Biochemist: A cysteine, the first of a closely spaced pair, sits among the tyrosine-bearing loops of this site. The target is a bacterial thioredoxin-like fold domain-containing protein, and the binder is an antibody Fv.

The target sequence is: MKDVILFKLTYCPHCKLALRLQEELFQAHPEWRDIPLQMIDEAEEPELANSYDYYYVPTYYVGGEKVHEGHAEREDIERVFCLAAEEPAAASVNGGQH

The starting design is: VH: QVQLQESGAGLVKPSETLSLTCGVAGGSRRPTFYSWIRQPPGKGLEWIGEIFDYESSKYNPSLKSRVTISVDTSKSQFSLKLSSVTAADTAVYYCARALFRADSEPSLAYWGQGTLVTVSS VL: DIQMTQSPSILSASVGDRVTITCRASQSTDDDVAWYQQKPGKAPTLVIYDSSKLQSGVPSRFSGTESGTEFTLTISSLQPDDFATYYCQQHDDDSSTFGQGTKLEIK

The predicted pose of the binder on its target:
Amino acid sequence: MKDVILFKLTYCPHCKLALRLQEELFQAHPEWRDIPLQMIDEAEEPELANSYDYYYVPTYYVGGEKVHEGHAEREDIERVFCLAAEEPAAASVNGGQH
Amino acid sequence: QVQLQESGAGLVKPSETLSLTCGVAGGSRRPTFYSWIRQPPGKGLEWIGEIFDYESSKYNPSLKSRVTISVDTSKSQFSLKLSSVTAADTAVYYCARALFRADSEPSLAYWGQGTLVTVSS
Amino acid sequence: DIQMTQSPSILSASVGDRVTITCRASQSTDDDVAWYQQKPGKAPTLVIYDSSKLQSGVPSRFSGTESGTEFTLTISSLQPDDFATYYCQQHDDDSSTFGQGTKLEIK
């Protein structure tokens, strides 16, 4: 499994939708709850968020690579977690690789 | 500091389209809600609508059939078009920008100076 | 549609007074209220957000409260700079509404 990073604004409607869809997908795929997921609110951690190359929220990184940026539908989020589940979570994700 | 500036024609003929642009300078490059608010002379504030940079706009139901708000992120601008204007649309028009916070809904922390638009023959 | 009914329309007061301005929502909601101050010929400025939180740079004599569908703005000891018109604003999922305004005048 690869690490997933989600950049968000908690009160952004797109991010509220993404988190609801993500929970629905985890109910359909209980094994995906074991995927390492770090959620970063850019209003809470602006310096960390600004160290990544993205503009819109939500944004998902898988194994250090940006997979989705902006408004997300169920299929977009499903693709993120399918990619993360295909490899061991031991793949490193850190701020120096972006 | 975030700065907003309204621009556009100050006089519009009845039945034509009112068109305004808000220029945004300073602050975060990231998207937020941008709003238009108007105030007829001597009257209160009326919310026209809002837009997030890449999503559908939300509009005041009483104006929805005549209003379009759009954004141009490449120019750091957003705009208002109000069609089929009458004298009732004479007002000071404000643009505003929301501030996102980690623990509360966003609120309109940044306002332009306002621009008077008069609808007259 | 949520309507915001603001009272009083005009409030006369003296420097040093404690004043309270009220907004009532037409129906209960989870949405927060913001309060704005507007001086003649100027744009509104944000005073209170999330019903009770002070905007940066706003004096601590300003406070906000919420109880059910009633929202209040209180100025604990009125200063000359506080004479202005005040608006509440509610934002729901589909739209937003301002109250009609309260003009705070010097007595």
């Amino acid at each position: 499994m690869k690490d997933v990073i989600l950049f968000k604004l908690t009160y952004c409607p797109h991010c509220k939708l993404a988190l609801r869809l993500q929970e629905e997908l985890f109910q359909a795929h209980p094994e995906w709850r074991d995927i390492p997921l770090q959620m970063i609110d850019e209003a809470e951690e602006p310096e960390l968020a600004n160290s990544y190359d993205y503009y819109y929220v939500p944004t998902y990184y898988v194994g250090g690579e940006k997979v989705h940026e902006g408004h997300a539908e169920r299929e977009d989020i499903e693709r993120v977690f399918c990619l993360a589940a295909e490899e061991p979570a031991a793949a490193s994700v850190n701020g120096g690789q972006h | 500091q975030v700065q907003l500036q309204e621009s556009g024609a100050g006089l519009v003929k009845p039945s034509e389209t009112l068109s305004l642009t808000c220029g945004v300078a300073g602050g975060s490059r990231r998207p937020t809600f941008y709003s238009w608010i108007r105030q007829p002379p001597g009257k209160g504030l009326e919310w026209i609508g809002e837009i997030f940079d890449y999503e559908s706009s939300k509009y005041n139901p009483s104006l929805k059939s005549r209003v379009t708000i759009s954004v141009d992120t490449s120019k750091s601008q957003f705009s208002l078009k109000l069609s089929s204007v009458t004298a009732a649309d004479t007002a000071v028009y404000y643009c505003a920008r929301a501030l996102f916070r980690a623990d509360s809904e966003p609120s309109l922390a940044y306002w332009g100076q306002g621009t008077l638009v008069t609808v007259s023959s | 549609d949520i309507q915001m009914t603001q009272s009083p329309s005009i409030l006369s007061a003296s420097v040093g007074d404690r004043v309270t301005i009220t907004c009532r929502a037409s129906q209960s909601t989870d949405d927060d209220v913001a309060w704005y101050q507007q001086k003649p010929g100027k744009a509104p400025t944000l005073v209170i957000y999330d019903s009770s939180k002070l905007q940066s740079g706003v004096p601590s004599r300003f406070s906000g409260t919420e109880s059910g569908t009633e929202f209040t703005l209180t100025i604990s000891s009125l200063q000359p700079d506080d004479f202005a018109t005040y608006y509440c604003q509610q934002h729901d999922d589909d739209s937003s509404t301002f109250g009609q305004g309260t003009k705070l005048e010097i007595k």

How do they meet?

Structural biologist: All structures and outcomes here are computed, not measured. HC and LC mark the binder's heavy and light chains, each numbered sequentially. HC Phe33, Phe52 and Phe100 gather around target Cys12 and its neighbours. CDR-H1 lies along the target's Tyr54 to Tyr56 loop, and HC Glu105 in CDR-H3 pairs with target Lys16.

Biochemist: The first trial changes HC Arg29 to Lys and HC Ser56 to Tyr. Does that weaken or strengthen the association?

Structural biologist: It is predicted to strengthen it, so this becomes the parent, the design that further changes build on. HC Lys29 keeps the backbone hydrogen bond to target Tyr55. In CDR-H2, HC Tyr56 rests against target Pro13, where serine made no lasting contact. An aromatic ring suits proline's nonpolar surface and may explain the gain, though LC Asp93 also acquires a salt bridge to target Lys16.

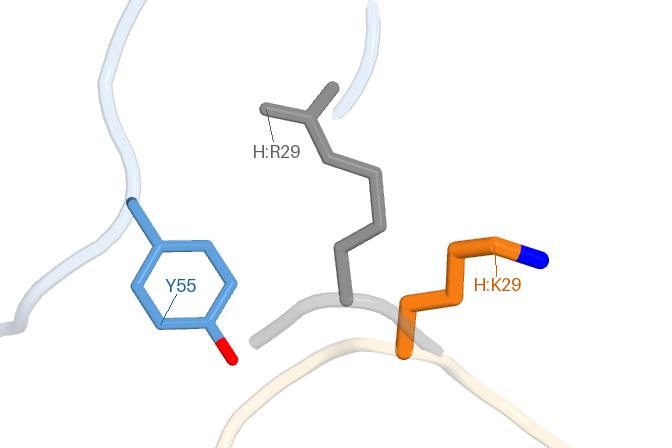
HC Arg29 to Lys beside target Tyr55, with the old side chain gray, the new one orange and the target blue. Each close-up shows one of several predicted models, with close polar atoms joined by dashes; the text goes by what most predictions agree on, which may be fewer bonds.

Biochemist: What is the expected outcome of HC Phe33 to Tyr, Ser104 to Ala and Glu105 to Arg?

Structural biologist: Binding is expected to diminish. HC Tyr33 adds a hydrogen bond to the backbone of target Tyr11, which HC residue 104 only grazes either way. But HC Arg105 replaces the salt bridge to target Lys16 with neighbouring positive charges, the likeliest cost.

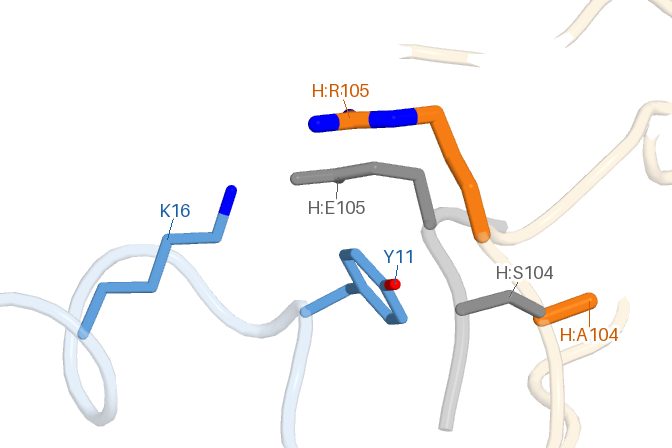
HC Glu105 to Arg and Ser104 to Ala, with target Tyr11 and Lys16.

Biochemist: With HC Arg30 to Lys and Glu105 to Arg, would the binder hold on more firmly?

Structural biologist: No, less firmly, by prediction. HC Lys30 keeps a hydrogen bond to the target Tyr54 backbone and meets target Glu42, but drops arginine's bonds to target Ala49 and Asn50. Target Lys16 again faces a like charge, and loses LC Asp93 too. Either change could contribute.

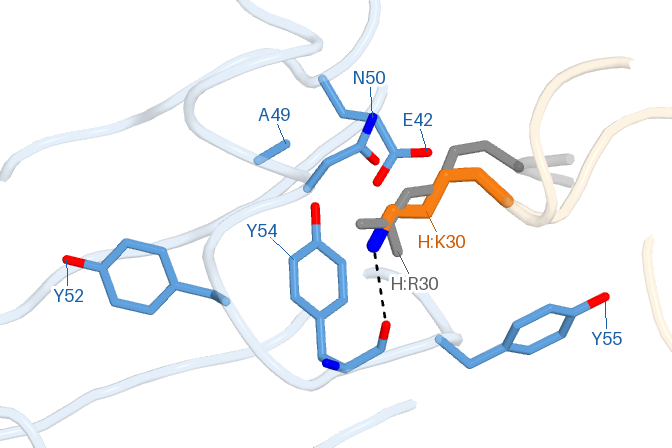
HC Arg30 to Lys, with target Glu42, Ala49, Asn50 and Tyr54.

Biochemist: Do HC Phe33 to Met, Phe52 to Tyr and Ser104 to Met weaken or strengthen the association?

Structural biologist: They weaken it in the model. HC Met33 still touches target Pro13, HC Tyr52 extends from target Cys12 to Pro13 and His14, and HC Met104 remains peripheral. These contacts don't explain the decline.

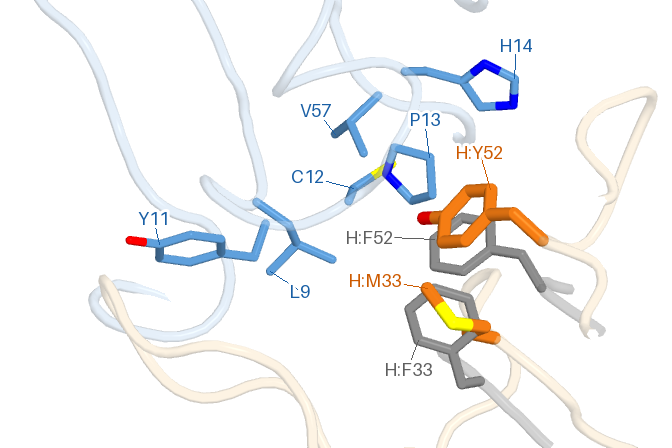
HC Phe52 to Tyr and Phe33 to Met, with target Cys12, Pro13 and His14.

Biochemist: What should we expect from HC Ala102 to Asn, Asp103 to Tyr and Glu105 to Tyr?

Structural biologist: Much poorer binding is predicted, with no reliable placement on the target. In the parent, HC Ala102 fits against target Glu44, HC Asp103 skims target Tyr11, and HC Glu105 supplies a salt bridge. Adding bulk while removing negative charge may spoil the fit of CDR-H3.

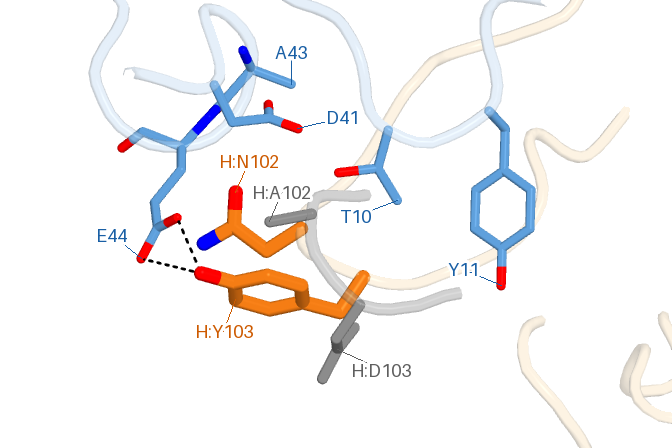
HC Ala102 to Asn and Asp103 to Tyr, with target Tyr11 and Glu44.

Biochemist: Would HC Ala102 to Tyr with Glu105 to Asp give a firmer hold?

Structural biologist: No, a far looser one is predicted, and the complex is too uncertain to read new contacts. Aspartate keeps the charge but may fall short of target Lys16, while tyrosine may crowd target Glu44 where alanine fits.

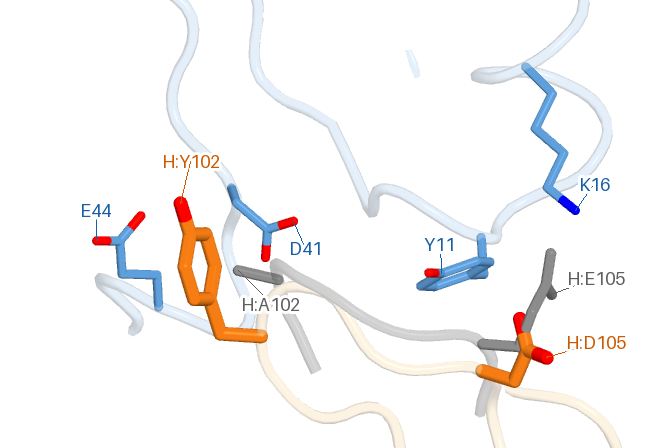
HC Ala102 to Tyr and Glu105 to Asp, with target Tyr11, Lys16 and Glu44.

Biochemist: Is the association weaker or stronger with HC Arg30 to Asn, HC Phe52 to Tyr and LC Asp93 to Gly?

Structural biologist: Much weaker, as computed, and no dependable arrangement emerges. Asparagine may be too short for arginine's hydrogen bonds to target Ala49, Asn50 and Tyr54. Glycine in CDR-L3 cannot form a salt bridge with target Lys16, and the ring against target Cys12 changes too, so the cause stays open.

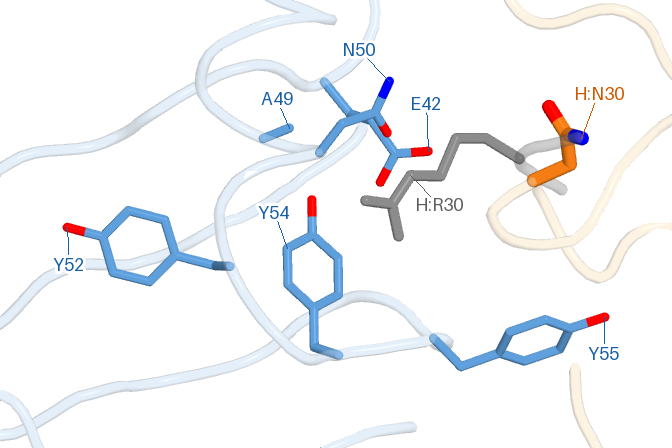
HC Arg30 to Asn, with target Ala49, Asn50 and Tyr54.

Biochemist: What is the likely result of HC Phe33 to Tyr and Glu105 to Pro?

Structural biologist: Binding is predicted to decline. HC Tyr33 only brushes target Pro13, which phenylalanine sits against. HC Pro105 retains contact with target Tyr11 but gives up the salt bridge, suggesting that losing the attraction may hurt even without repulsion.

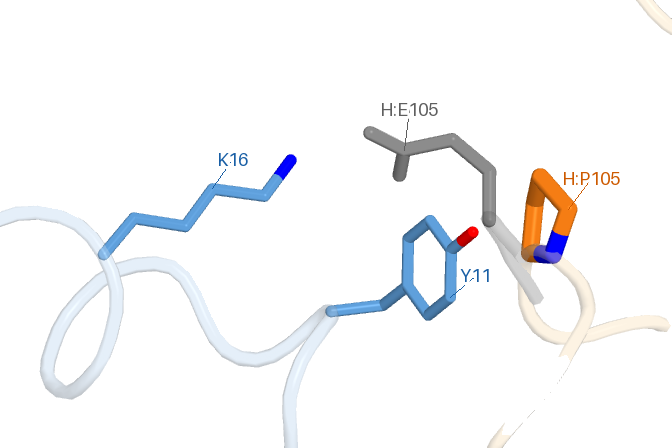
HC Glu105 to Pro, with target Tyr11 and Lys16.

Biochemist: Given HC Pro31 to Lys, Phe33 to Gln and Ala102 to His, would the binder grip more tightly?

Structural biologist: No, less tightly in the prediction. HC Lys31 reaches target Tyr56 as well as Tyr55, and HC His102 stays against target Glu44. However, polar HC Gln33 lets go of target Pro13, and LC Asp93 loses its salt bridge. Those losses plausibly outweigh the gains.

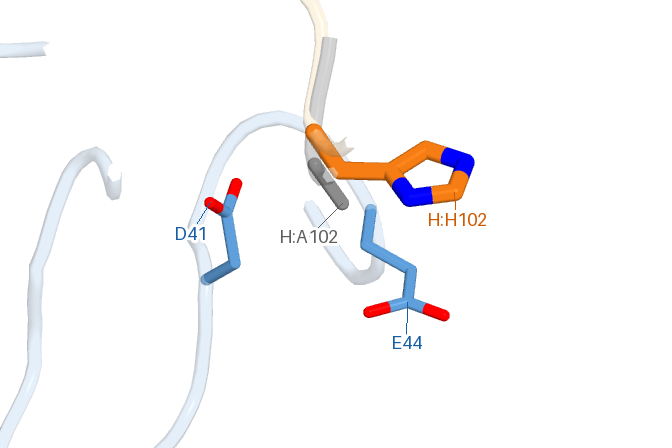
HC Ala102 to His, with target Asp41 and Glu44.

Biochemist: Do HC Arg30 to Lys, Pro31 to Val and Tyr54 to Leu weaken or strengthen the association?

Structural biologist: They are predicted to strengthen it greatly, and all three pass into the new parent. HC Lys30 gives up target Asn50 but lies against target Glu42 and hydrogen-bonds to the target backbone at Tyr52, besides Ala49 and Tyr54. HC Val31 contacts target Tyr55 and Tyr56 and forms a backbone-to-backbone hydrogen bond with the former, perhaps because valine has the amide hydrogen that proline lacks.

Meanwhile, HC Leu54 abandons tyrosine's contacts with target His14 and Tyr56, and the HC Lys29 hydrogen bond and LC Asp93 salt bridge disappear. A better CDR-H1 fit seems to compensate, though no single change can take the credit.

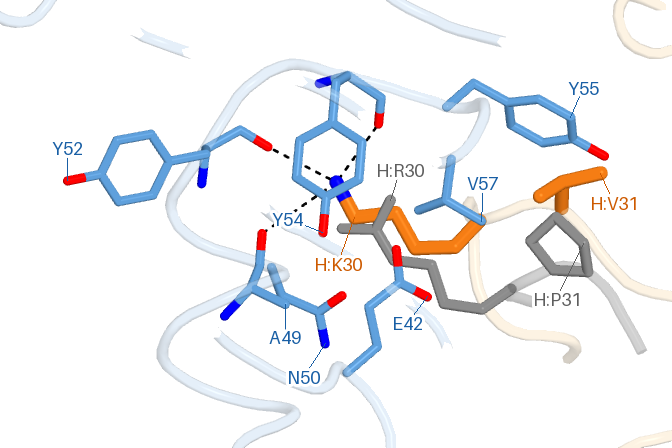
HC Arg30 to Lys and Pro31 to Val, with target Glu42, Ala49, Tyr52, Tyr54 and Tyr55.

Biochemist: What is expected of HC Thr32 to Asn, Phe52 to Trp and Glu105 to Arg?

Structural biologist: The expected binding is much weaker than the new parent's. HC residue 32 has no stable target contact either way. HC Trp52 keeps target Cys12 but trades His14 for Pro13, and HC Phe100 loses target Cys12, suggesting crowding. HC Arg105 again puts positive charge by target Lys16.

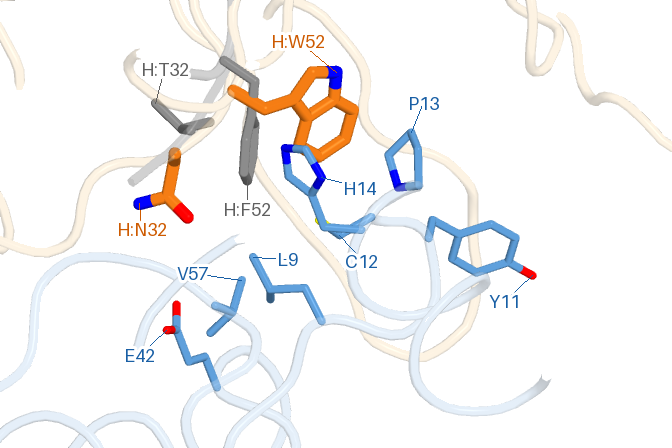
HC Phe52 to Trp and Thr32 to Asn, with target Cys12, Pro13 and His14.

Biochemist: Would HC Lys30 to Arg, Ser104 to Ala and Glu105 to Pro make the hold firmer?

Structural biologist: No, the modelled hold is less firm. HC Arg30 regains target Asn50 but loses the target Tyr52 backbone, and HC Val31 loses its backbone bond. HC Ala104 stays marginal, while HC Pro105 removes the salt bridge. Both loops may pay a price.

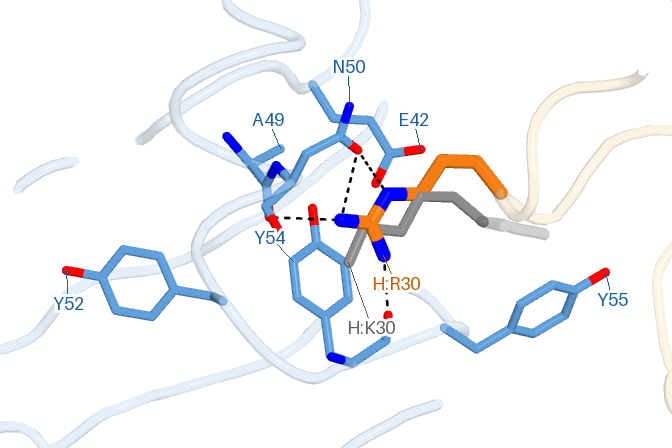
HC Lys30 to Arg, with target Asn50, Tyr52 and Tyr55.

Biochemist: Does HC Phe52 to Trp with Arg101 to Val weaken or strengthen binding?

Structural biologist: It sharply weakens predicted binding. HC Trp52 leaves target His14 for Tyr11 and Pro13, and CDR-H1 loses hydrogen bonds to the target backbone at Tyr52 and Tyr55. HC residue 101 hardly meets the target in either form, but HC Asp103 now approaches target Glu44, so the arginine may help shape CDR-H3 or balance its charge.

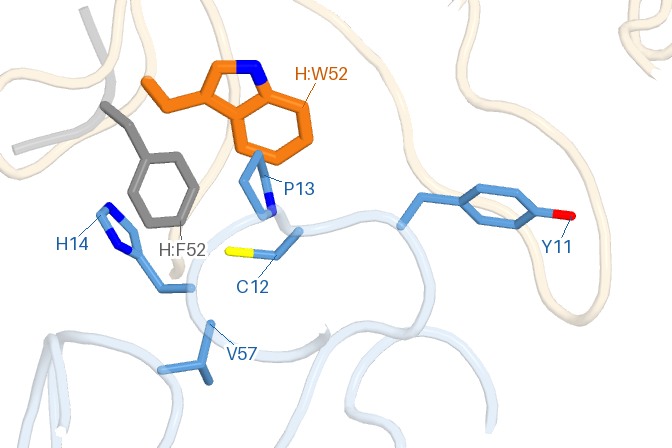
HC Phe52 to Trp, with target Tyr11, Cys12, Pro13 and His14.

Biochemist: What is the expected outcome of HC Lys30 to Arg, Arg101 to Val and Glu105 to Leu?

Structural biologist: Greatly diminished binding is predicted, without a trustworthy bound structure. Leucine cannot replace glutamate's charge beside target Lys16, and arginine may not reproduce lysine's bonds to the target backbone, but these are inferences from the parent.

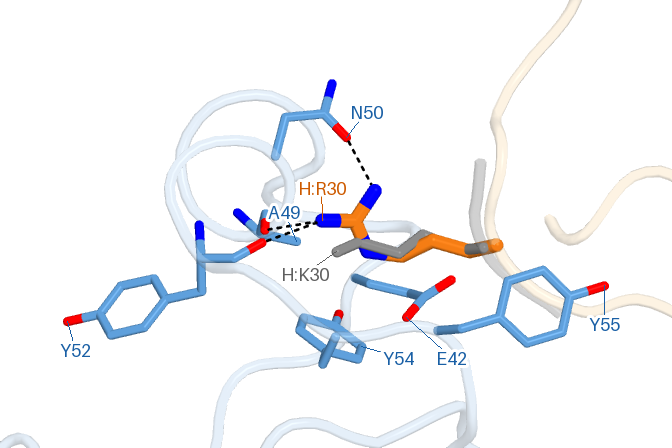
HC Lys30 to Arg, with target Glu42, Ala49, Tyr52 and Tyr54.

Biochemist: With HC Phe52 to Trp and Glu105 to Arg, would the binder hold more firmly?

Structural biologist: No, far less firmly, by prediction, so this pair is costly even with HC Thr32 intact. HC Trp52 again leaves target His14, HC Asp53 loses its hydrogen bond to that histidine, and HC Val31 loses its backbone bond. HC Arg105 probably repels target Lys16, although LC Asp93 pairs with that lysine again.

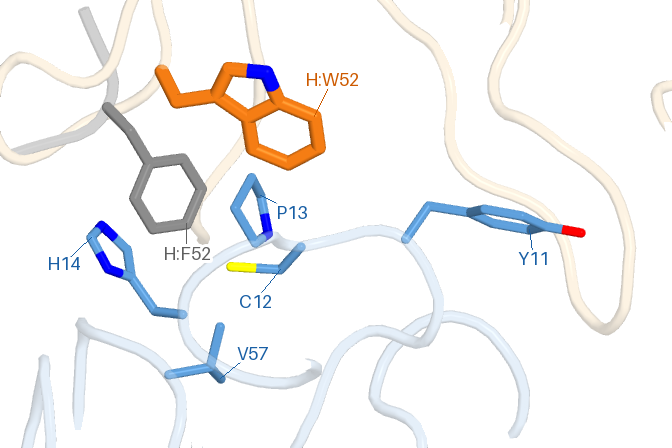
HC Phe52 to Trp, with target Cys12, Pro13 and His14.

Biochemist: Do HC Val31 to Ser, Phe33 to Leu and Arg101 to Ile weaken or strengthen the association?

Structural biologist: They are computed to weaken it greatly, leaving the binder's position uncertain. Serine offers less nonpolar surface to target Tyr55 and Tyr56, leucine lacks a flat ring for target Pro13, and isoleucine removes a CDR-H3 charge. Any of these could matter.

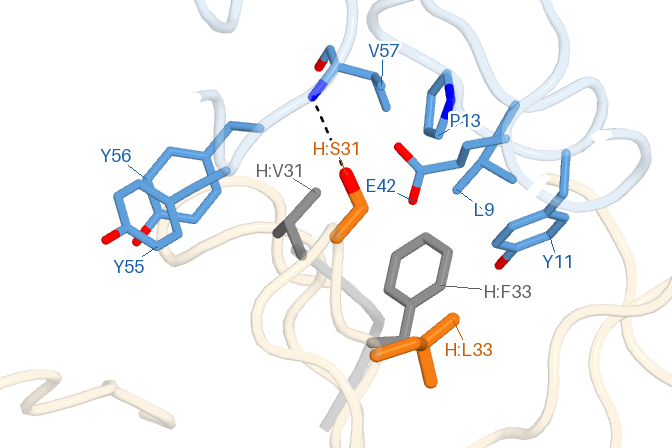
HC Val31 to Ser and Phe33 to Leu, with target Pro13, Tyr55 and Tyr56.

Biochemist: Which design is best overall?

Structural biologist: The one carrying HC Arg29 to Lys, Arg30 to Lys, Pro31 to Val, Tyr54 to Leu and Ser56 to Tyr. Its predicted binding is far better than the starting design's, with moderate confidence in the interface.

Its sequence is: VH: QVQLQESGAGLVKPSETLSLTCGVAGGSKKVTFYSWIRQPPGKGLEWIGEIFDLEYSKYNPSLKSRVTISVDTSKSQFSLKLSSVTAADTAVYYCARALFRADSEPSLAYWGQGTLVTVSS VL: DIQMTQSPSILSASVGDRVTITCRASQSTDDDVAWYQQKPGKAPTLVIYDSSKLQSGVPSRFSGTESGTEFTLTISSLQPDDFATYYCQQHDDDSSTFGQGTKLEIK

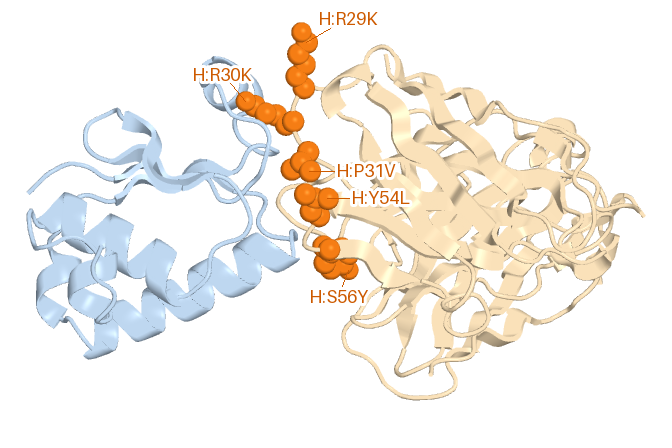
The whole final complex, with the target pale blue, the binder pale orange and side chains that differ from the start as orange spheres.

Biochemist: What does this target want from a binder?

Structural biologist: The predictions favor HC Lys30 and Val31 along the target's tyrosine-rich loop, offering a long, positive hydrogen-bond donor and a compact nonpolar residue with a free backbone amide. Around target Cys12 and Pro13, they favor aromatic rings: HC Phe33, Phe52, Tyr56 and Phe100. HC Asp53 supplies a polar partner for target His14, small HC Ala102 suits target Glu44, and HC Glu105 has the charge and reach for target Lys16.

Because the changes come in groups, each preference is an inference. Still, the predictions argue against enlarging HC Phe52 or Ala102, replacing HC Phe33, making HC Arg101 nonpolar, or giving up HC Glu105 beside the target's lysine.